Fitting an antibody to an acidic helix and its neighbouring loop

A helix lined with carboxylates is awkward to bind, because burying a charge costs water contacts that the binder must replace. This site on a DUF86 domain-containing protein from Clostridiaceae sets such a helix beside hydrophobic side chains and a loop carrying both kinds of charge.

The target sequence: MNKERLIKIIEDMQECIVDINECLELLATRKDDKLIIKLSKSSLRQLFVSFHTILEDLCSIVLKEIKKYKIGITLHDSLIILKENGIINEETYVFLEKSRLLRNRISHRYKEPKHEELIEHILTYNNKFEEIVKIAKAYLRD

The starting antibody Fv: VH: QVQLQQSGAELVRPGTSVKVSCKASGYISVLGLIEWIKQRPGQGLEWIGVISVRYGLTNYNEKFRVKATLTADKSSSTAYMQLSSLTSDDSAVYFCARYLPFYWGQGTLVTVSA VL: DIVMTQAAPSVPVTPGESVSISCRSSKSLYDKWIGYPVFWFLQRPGQSPQVLIYRGSNRASGVPDRFSGSGSGTAFTLRISRVEAEDVGVYYCMQPFESRLTFGSGTRLEIK

Co-folded model of the target and the binder:
């Protein structure tokens, strides 16, 4: 396993999670600042998409370690393999699958999630984002 | 983790200006908010204002709108606060802080002395 | 402007005992997404403040579980169980709503 690459993936994910949480806080505390609210809303969508891009990189490096990686593998199939191999539990799989489907809707003009739907998802699973970082960090100890 | 390093203590005369810096090391968040807070000797904490290092957006406590000017240099990740027309009431420790996670710089002592 | 009031300027405590520090806001601070986002800071003598509690009840990284935050409406409490000598300092509550930070006046914790 390339540990330098894994360290970078973990750092990127942690920074993304920090930014997501900043946007959530500002949407609550800066309601009277139209520009901050607008920037926080658009940033939150971009960060949510970025989280999944980073997740794809993480899945790739882990699947290569367990010799289950295939060129062109989808995030959906990656999550199934990770669950089947006991790397993520059912609860984490449900979170990530719901998250993936919501991410896919963001770029779709007439299926785009409402801002409130995105916030509800992130708050419902807020503690699960850090669990992904914890799982990734376990691979640095080998 | 973000660390905030502030410029050193200043001993200045009434009627002059002073500029305090706050350099962030590590990851700065998507908006890069840096708060500025005043603490007079033996007294509490008073919010001066906030600047977005990434966008240059500012919001001031109205009490400080004339006294303080907040600027930033995005390329060096540095926020600045200039205090103008200094009086003895401006003698204080001035903190910068990152908003989330909330982390404080070490403070800069400004002493205004005739 | 939202005013944060810490009515007690100091609280004496015997090491090993528990203490509560109170803070009141001039209006409700509730948000449906983040709850009651009151922060608690400790400033030890000669040091910068450090965050203890954020978003009402969340401990900052490295803060012992003997520190807890609670509250609702306009009344907020920092509880310190099993107080240690290193807990000496001034405790501030803070709120971040309406695009400004406002702090309580501080409560000094004194070891008897």
């Amino acid at each position: 396993m390339n540990k330098e690459r894994l360290i970078k993936i973990i750092e990127d994910m942690q920074e993304c999670i920090v930014d997501i949480n900043e946007c959530l806080e500002l949407l609550a505390t800066r309601k009277d600042d139209k520009l901050i609210i607008k920037l926080s809303k658009s940033s939150l969508r971009q960060l949510f998409v970025s989280f999944h891009t980073i997740l794809e990189d993480l899945c790739s490096i882990v699947l290569k370690e367990i010799k289950k990686y295939k060129i062109g593998i989808t995030l959906h199939d990656s999550l199934i393999i990770l669950k089947e191999n006991g790397i993520i539990n059912e609860e984490t799989y449900v979170f990530l699958e719901k998250s993936r489907l919501l991410r896919n809707r963001i770029s779709h003009r007439y299926k785009e999630p409402k801002h409130e739907e995105l916030i509800e998802h992130i708050l419902t699973y807020n503690n699960k984002f850090e669990e992904i970082v914890k799982i990734a960090k376990a691979y640095l100890r080998d | 983790q973000v660390q905030l390093q502030q410029s050193g203590a200043e001993l200045v005369r009434p009627g002059t200006s002073v500029k305090v810096s706050c350099k962030a090391s590590g990851y700065i968040s998507v908006l890069g908010l840096i708060e500025w807070i005043k603490q007079r000797p033996g007294q509490g904490l008073e919010w001066i204002g906030v600047i977005s290092v990434r966008y240059g957006l500012t919001n001031y406590n109205e009490k400080f709108r004339v006294k303080a000017t907040l600027t930033a240099d995005k390329s060096s990740s540095t926020a600045y606060m200039q205090l103008s027309s200094l009086t003895s009431d401006d003698s204080a420790v001035y903190f910068c802080a990152r908003y989330l996670p909330f982390y404080w710089g070490q403070g800069t002592l400004v002493t205004v002395s005739a | 402007d939202i005013v944060m009031t810490q009515a007690a300027p100091s609280v004496p405590v015997t090491p090993g005992e528990s203490v509560s520090i109170s803070c009141r806001s001039s209006k409700s601070l509730y948000d449906k997404w983040i709850g009651y986002p009151v922060f608690w800071f400790l400033q030890r003598p000669g040091q910068s403040p450090q965050v203890l509690i954020y978003r009402g009840s969340n401990r900052a990284s490295g803060v012992p579980d003997r520190f807890s935050g609670s509250g609702s409406g306009t009344a907020f409490t920092l509880r310190i169980s099993r107080v240690e000598a290193e807990d000496v300092g001034v405790y501030y509550c803070m709120q971040p709503f309406e695009s400004r930070l406002t702090f309580g006046s501080g409560t000094r914790l004194e070891i008897k």

All structures and binding outcomes here are computed, not measured. H: and L: mark the antibody's heavy and light chains, each numbered sequentially, and target residues have no prefix. Each candidate is made from, and compared with, the best design so far.

Suppose H:E35F + H:L57W were present. Would the antibody become a poorer binder? Prediction: yes, a far poorer one. Originally, H:E35 forms a salt bridge with R30 and H:L57 rests against L35. The mutant cannot be placed reliably, so its contacts are unknown. Losing the charge pair may hurt, but so may the bulky tryptophan.

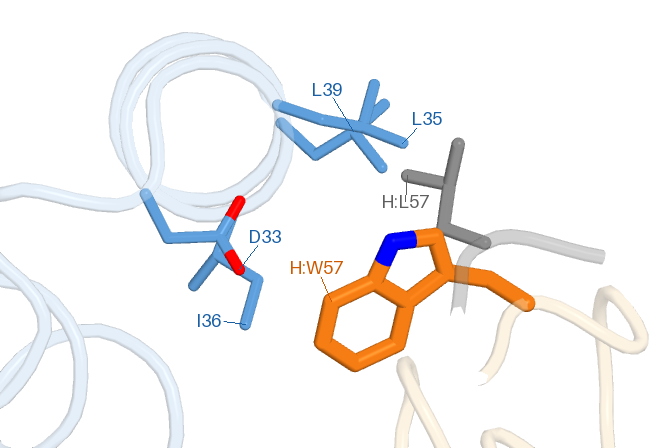
H:L57W near D33, L35, I36 and L39, with the old side chain gray, the new one orange and target residues blue. Throughout, dashed lines are the polar contacts of just the one model drawn; the text counts only contacts that most of the models share.

Is complex formation favoured or disfavoured by H:Y27K + L:R100K? Prediction: neither. In CDR-H1, tyrosine lies against E15 and hydrogen-bonds to D19, while lysine forms salt bridges with both. Two nearby backbone hydrogen bonds disappear, perhaps cancelling the gain. L:R100 only grazes R30, and its replacement finds no steady partner.

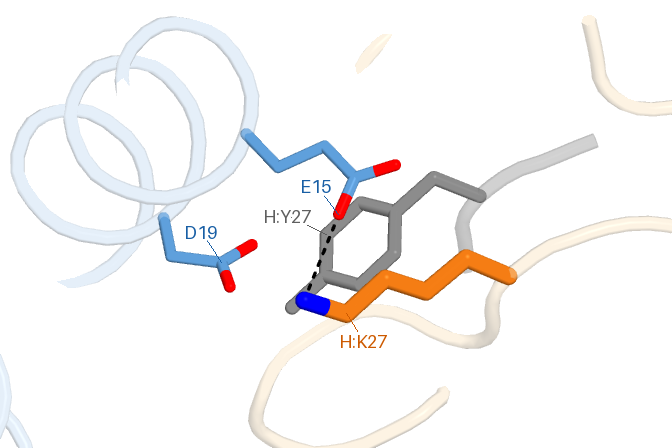
H:Y27K beside E15 and D19.

Does H:L100K strengthen binding? Prediction: no, it stays about the same. This CDR-H3 leucine sits against E22 and E25. Lysine pairs with neither acid and merely brushes V18, so a nearby opposite charge does not guarantee a salt bridge.

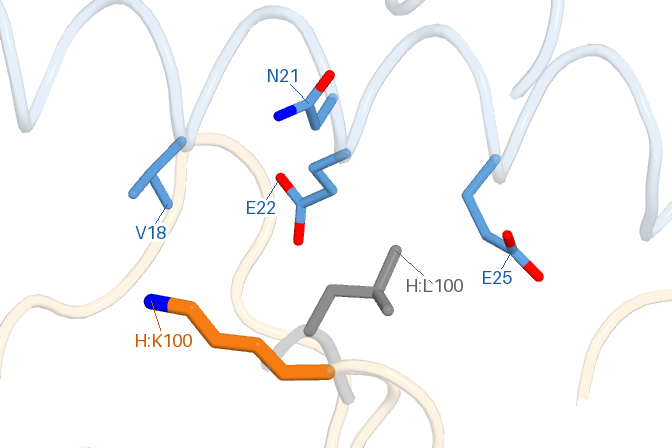
H:L100K with V18, N21, E22 and E25.

Would L:F97S + L:S99W make a poorer binder? Prediction: yes, a poorer one. In CDR-L3, serine gives up most of phenylalanine's contact with A28 and T29. Tryptophan reaches R30 and I36, but the hydrogen bonds from L:S99 to D32 and the T29 backbone vanish. Either loss could be responsible.

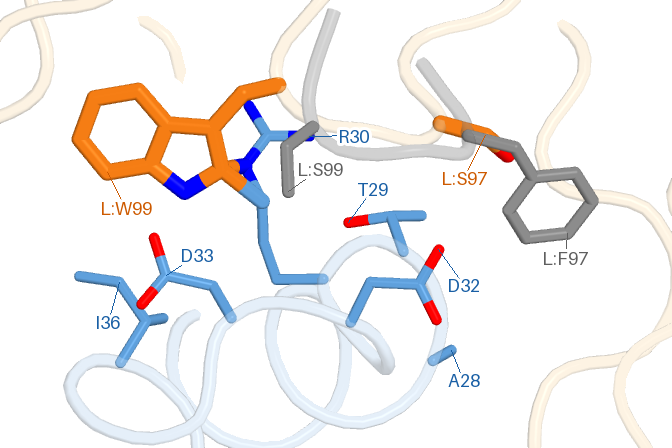
L:F97S + L:S99W among A28, T29, R30, D32, D33 and I36.

Is the complex favoured or disfavoured by H:L33V + H:S52L? Prediction: favoured. Valine contacts E22 where H:L33 touched L26. In CDR-H2, a serine with no steady partner becomes a leucine against I36. That added hydrophobic contact plausibly helps, though the two mutations are not separated. Both are carried forward.

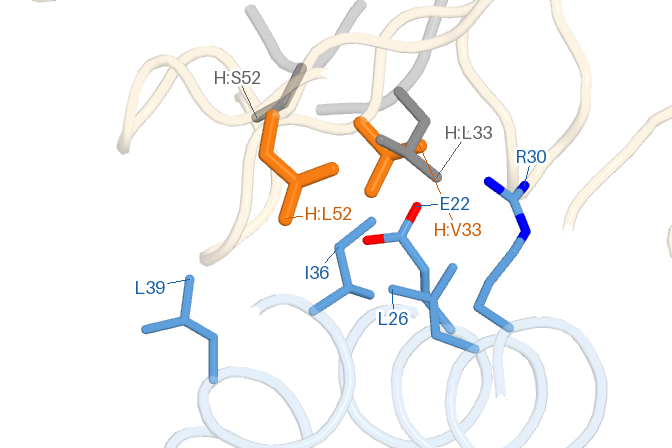
H:L33V + H:S52L with E22, L26, R30, I36 and L39.

Does H:P101D strengthen binding? Prediction: no, it gets weaker. Neither residue holds the target directly, but next door H:Y99 loses its hydrogen bond to E25, and H:L100 its contact with that acid. Replacing proline may reshape CDR-H3, and added negative charge may be unwelcome.

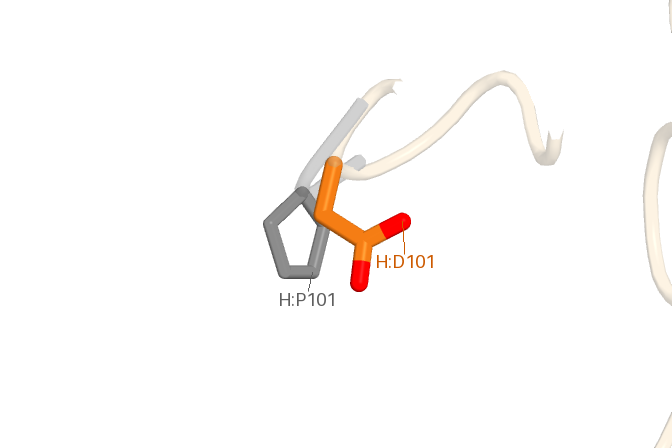
H:P101D, with the old binder laid onto the new pose and no target residue near enough to draw.

Suppose the antibody carried L:W33Y + L:P96N. Would it bind more poorly? Prediction: yes. Tyrosine keeps tryptophan's contacts with I119 and L123, and asparagine, like proline, touches T29. However, L:F97 and L:E98 lose their hold on T29, suggesting a disturbed CDR-L3. The smaller aromatic ring could also contribute.

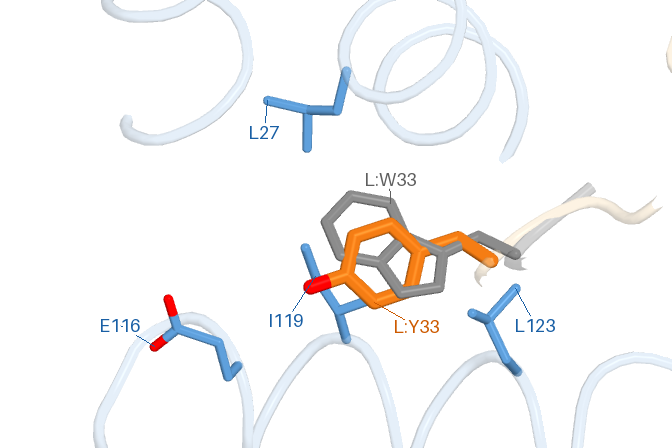
L:W33Y with L27, E116, I119 and L123.

Is complex formation favoured or disfavoured by H:S29T + L:R100L? Prediction: neither, it is about unchanged. Threonine preserves serine's hydrogen bond to E22 and adds some packing there, as suits a similar hydroxyl side chain. Neither arginine nor leucine at L:100 has a lasting target contact.

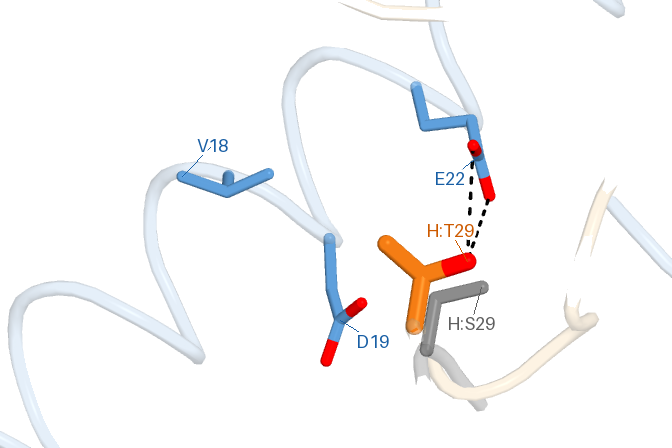
H:S29T near V18, D19 and E22.

Does H:S29D strengthen binding? Prediction: no, it gets much weaker. The hydrogen bond to E22 goes, and aspartate finds no replacement. Unlike serine or threonine, a carboxylate cannot donate that bond, and the acidic helix probably repels it.

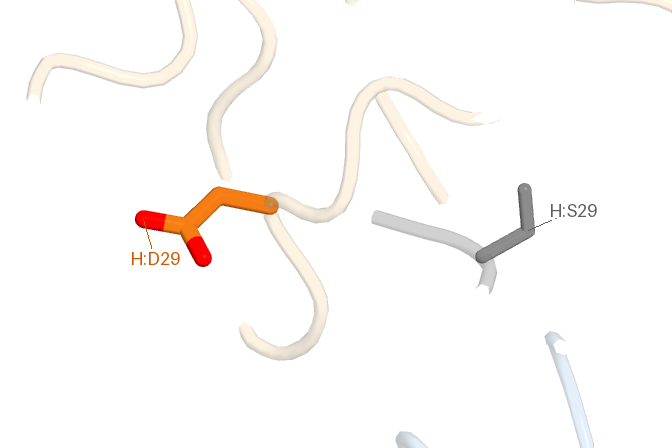
H:S29D, with the old binder overlaid on the new pose and no target residue within drawing range.

With H:L100Y, would the antibody be a poorer binder? Prediction: no, a better one. Tyrosine retains leucine's contacts with E22 and E25 and extends to N21. Meanwhile H:V33 gains a backbone hydrogen bond to E22, and both it and H:L52 reach L26. The broad ring may seat the heavy chain more snugly on the helix. This mutation joins the best design so far.

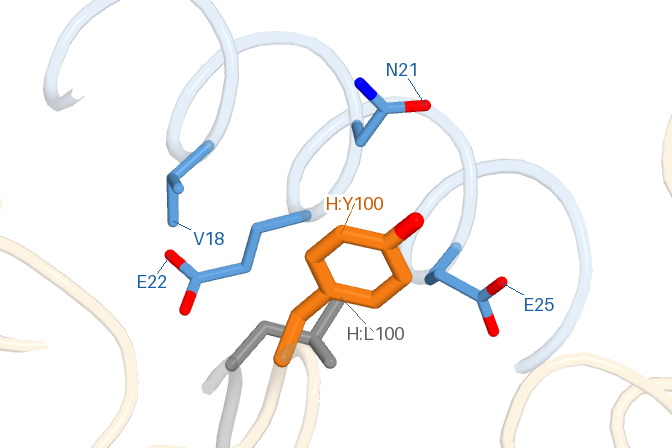
H:L100Y with V18, N21, E22 and E25.

Is the complex favoured or disfavoured by L:D31K? Prediction: strongly disfavoured. The CDR-L1 aspartate touches A28 and forms a salt bridge with the target's K31. Lysine puts two positive charges together, likely turning attraction into repulsion. Farther away, H:Y55 loses contact with L26 and S40.

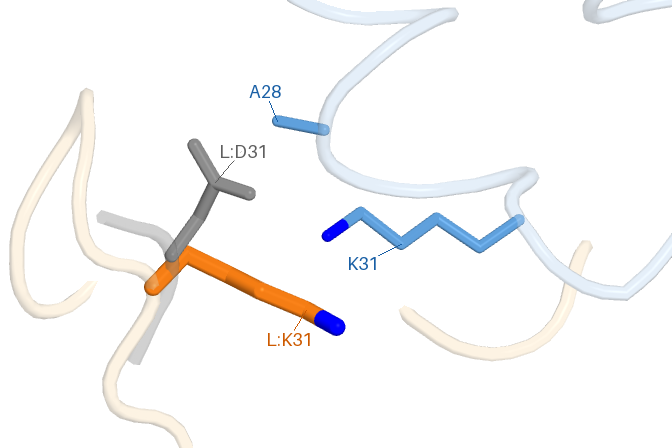
L:D31K beside the target's A28 and K31.

Does H:Y100I + L:W33R strengthen binding? Prediction: no, it weakens greatly. Isoleucine still touches N21, E22 and E25. Tryptophan spans E116, I119, E120 and L123, whereas arginine keeps only L123. Lost aromatic surface is a reasonable explanation, at either position or both.

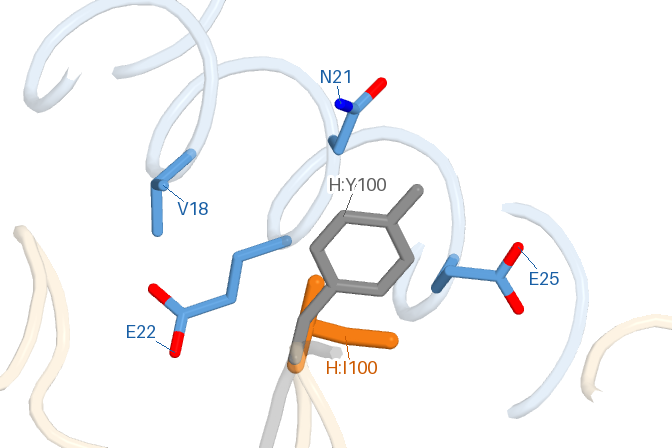
H:Y100I with V18, N21, E22 and E25.

Suppose H:L52S + H:Y100P were introduced. Would binding suffer? Prediction: yes, severely. Serine abandons leucine's contacts with L26 and I36. Proline stays against E22 and E25 but trades N21 for L26, and H:V33 lets go of E22. Reduced packing and a constrained backbone could both matter.

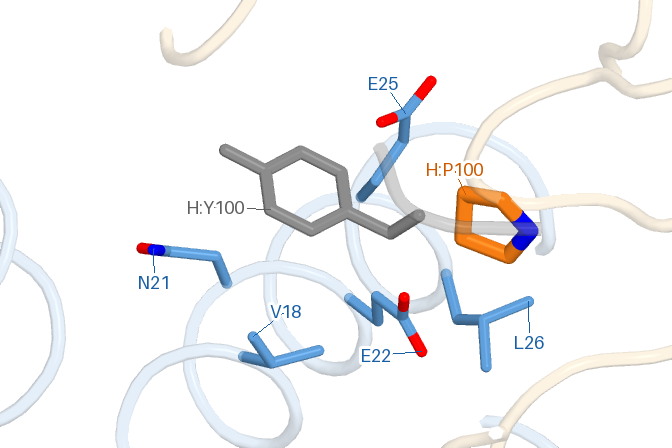
H:Y100P with V18, N21, E22, E25 and L26.

Is complex formation favoured or disfavoured by H:V33Y? Prediction: heavily disfavoured. Tyrosine keeps L26 and gains a hydrogen bond to R30, but loses valine's packing and backbone hydrogen bond with E22. The salt bridge between H:R54 and D19 also breaks. The ring may be too large for this position.

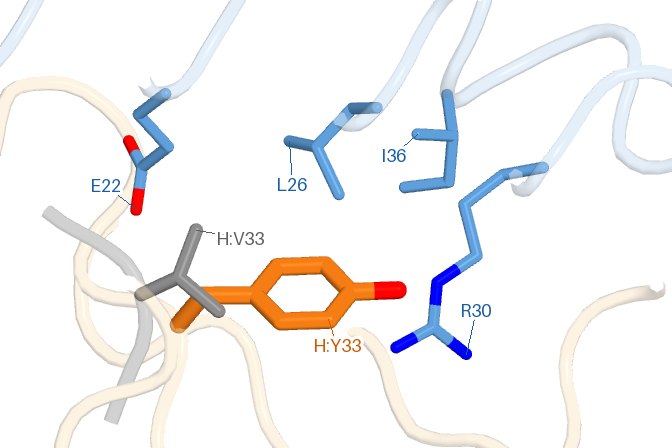
H:V33Y among E22, L26, R30 and I36.

Does H:Y99R strengthen binding? Prediction: no, it gets weaker. Tyrosine lies against E25 and hydrogen-bonds to it. Arginine makes a salt bridge there but also approaches the positive R30, and that repulsion may outweigh the new pair.

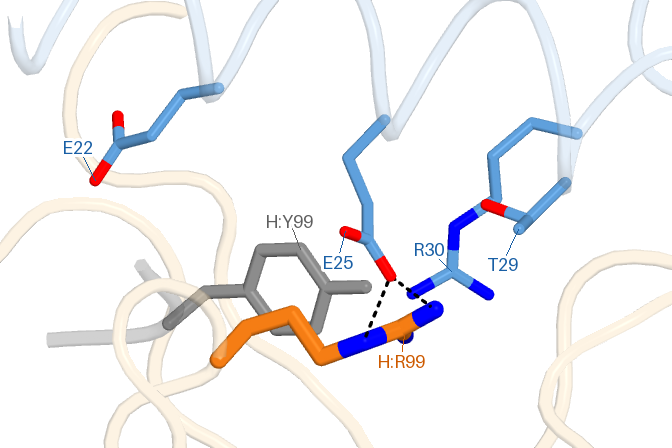
H:Y99R with E22, E25, T29 and R30.

Would H:R98F leave the antibody a poorer binder? Prediction: yes, a poorer one. This CDR-H3 arginine bridges to both D19 and E22, while phenylalanine makes no stable contact. The two acids probably miss their positive partner.

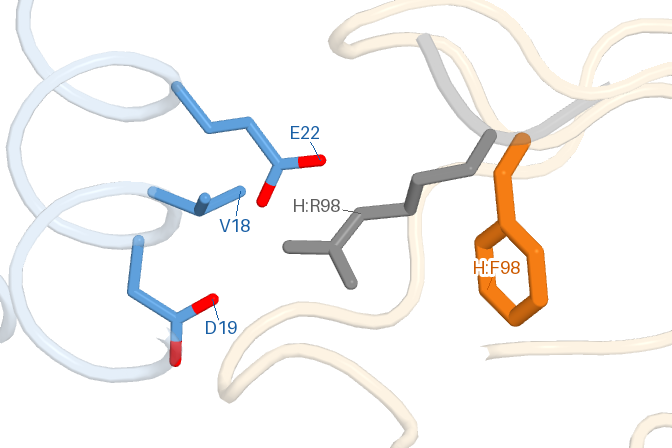
H:R98F near V18, D19 and E22.

Is the complex favoured or disfavoured by H:Y100P alone? Prediction: strongly disfavoured. Proline touches N21, E22 and E25 just as tyrosine does, so the direct partners do not explain the drop. It may cover them less well or bend the loop, and L:F97 and L:E98 also release T29. The penalty arises even with H:L52 intact.

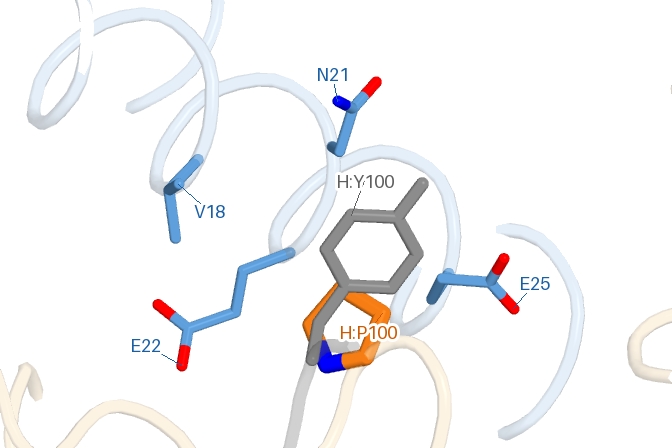
H:Y100P with V18, N21, E22 and E25.

The best design overall carries H:L33V + H:S52L + H:L100Y. It is predicted to bind far better than the starting antibody, with a confidently modelled interface.

Its sequence: VH: QVQLQQSGAELVRPGTSVKVSCKASGYISVLGVIEWIKQRPGQGLEWIGVILVRYGLTNYNEKFRVKATLTADKSSSTAYMQLSSLTSDDSAVYFCARYYPFYWGQGTLVTVSA VL: DIVMTQAAPSVPVTPGESVSISCRSSKSLYDKWIGYPVFWFLQRPGQSPQVLIYRGSNRASGVPDRFSGSGSGTAFTLRISRVEAEDVGVYYCMQPFESRLTFGSGTRLEIK

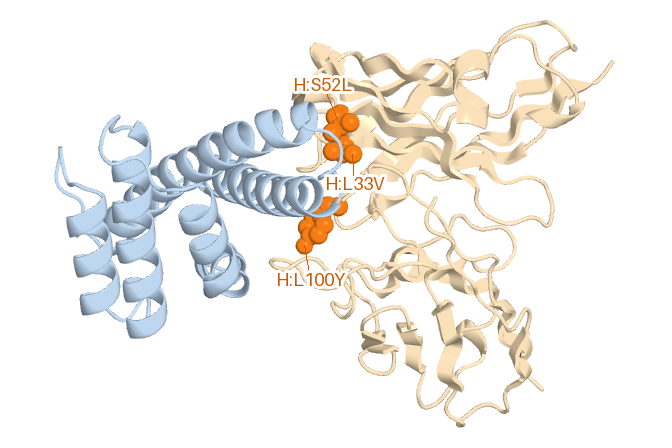
The final complex, with the target pale blue, the binder pale orange and the mutated side chains as orange spheres.

Along the acidic helix, the predictions favour hydrogen-bond donors, aromatic rings and well-placed positive charges. H:R98 pairs with D19 and E22, and H:R54 with D19. Tyrosines suit H:99 and H:100, together covering N21, E22 and E25. A small hydroxyl side chain suits H:29, which reaches E15 in the final model.

On the hydrophobic surfaces, they favour valine at H:33 together with leucine at H:52 around L26 and I36, with H:Y55 alongside. Tryptophan at L:33 covers I119 and L123, although it is only ever replaced along with another residue. At the target's loop the preferred charge reverses: L:D31 meets K31 and H:E35 meets R30, while the CDR-L3 backbone holds T29.

The predictions argue against aspartate at H:29 or H:101, positive charge close to R30 or K31, a bulky ring at H:33 and proline at H:100. Extra lysines facing the acids bring no predicted gain, so each charge is best chosen for its immediate neighbours.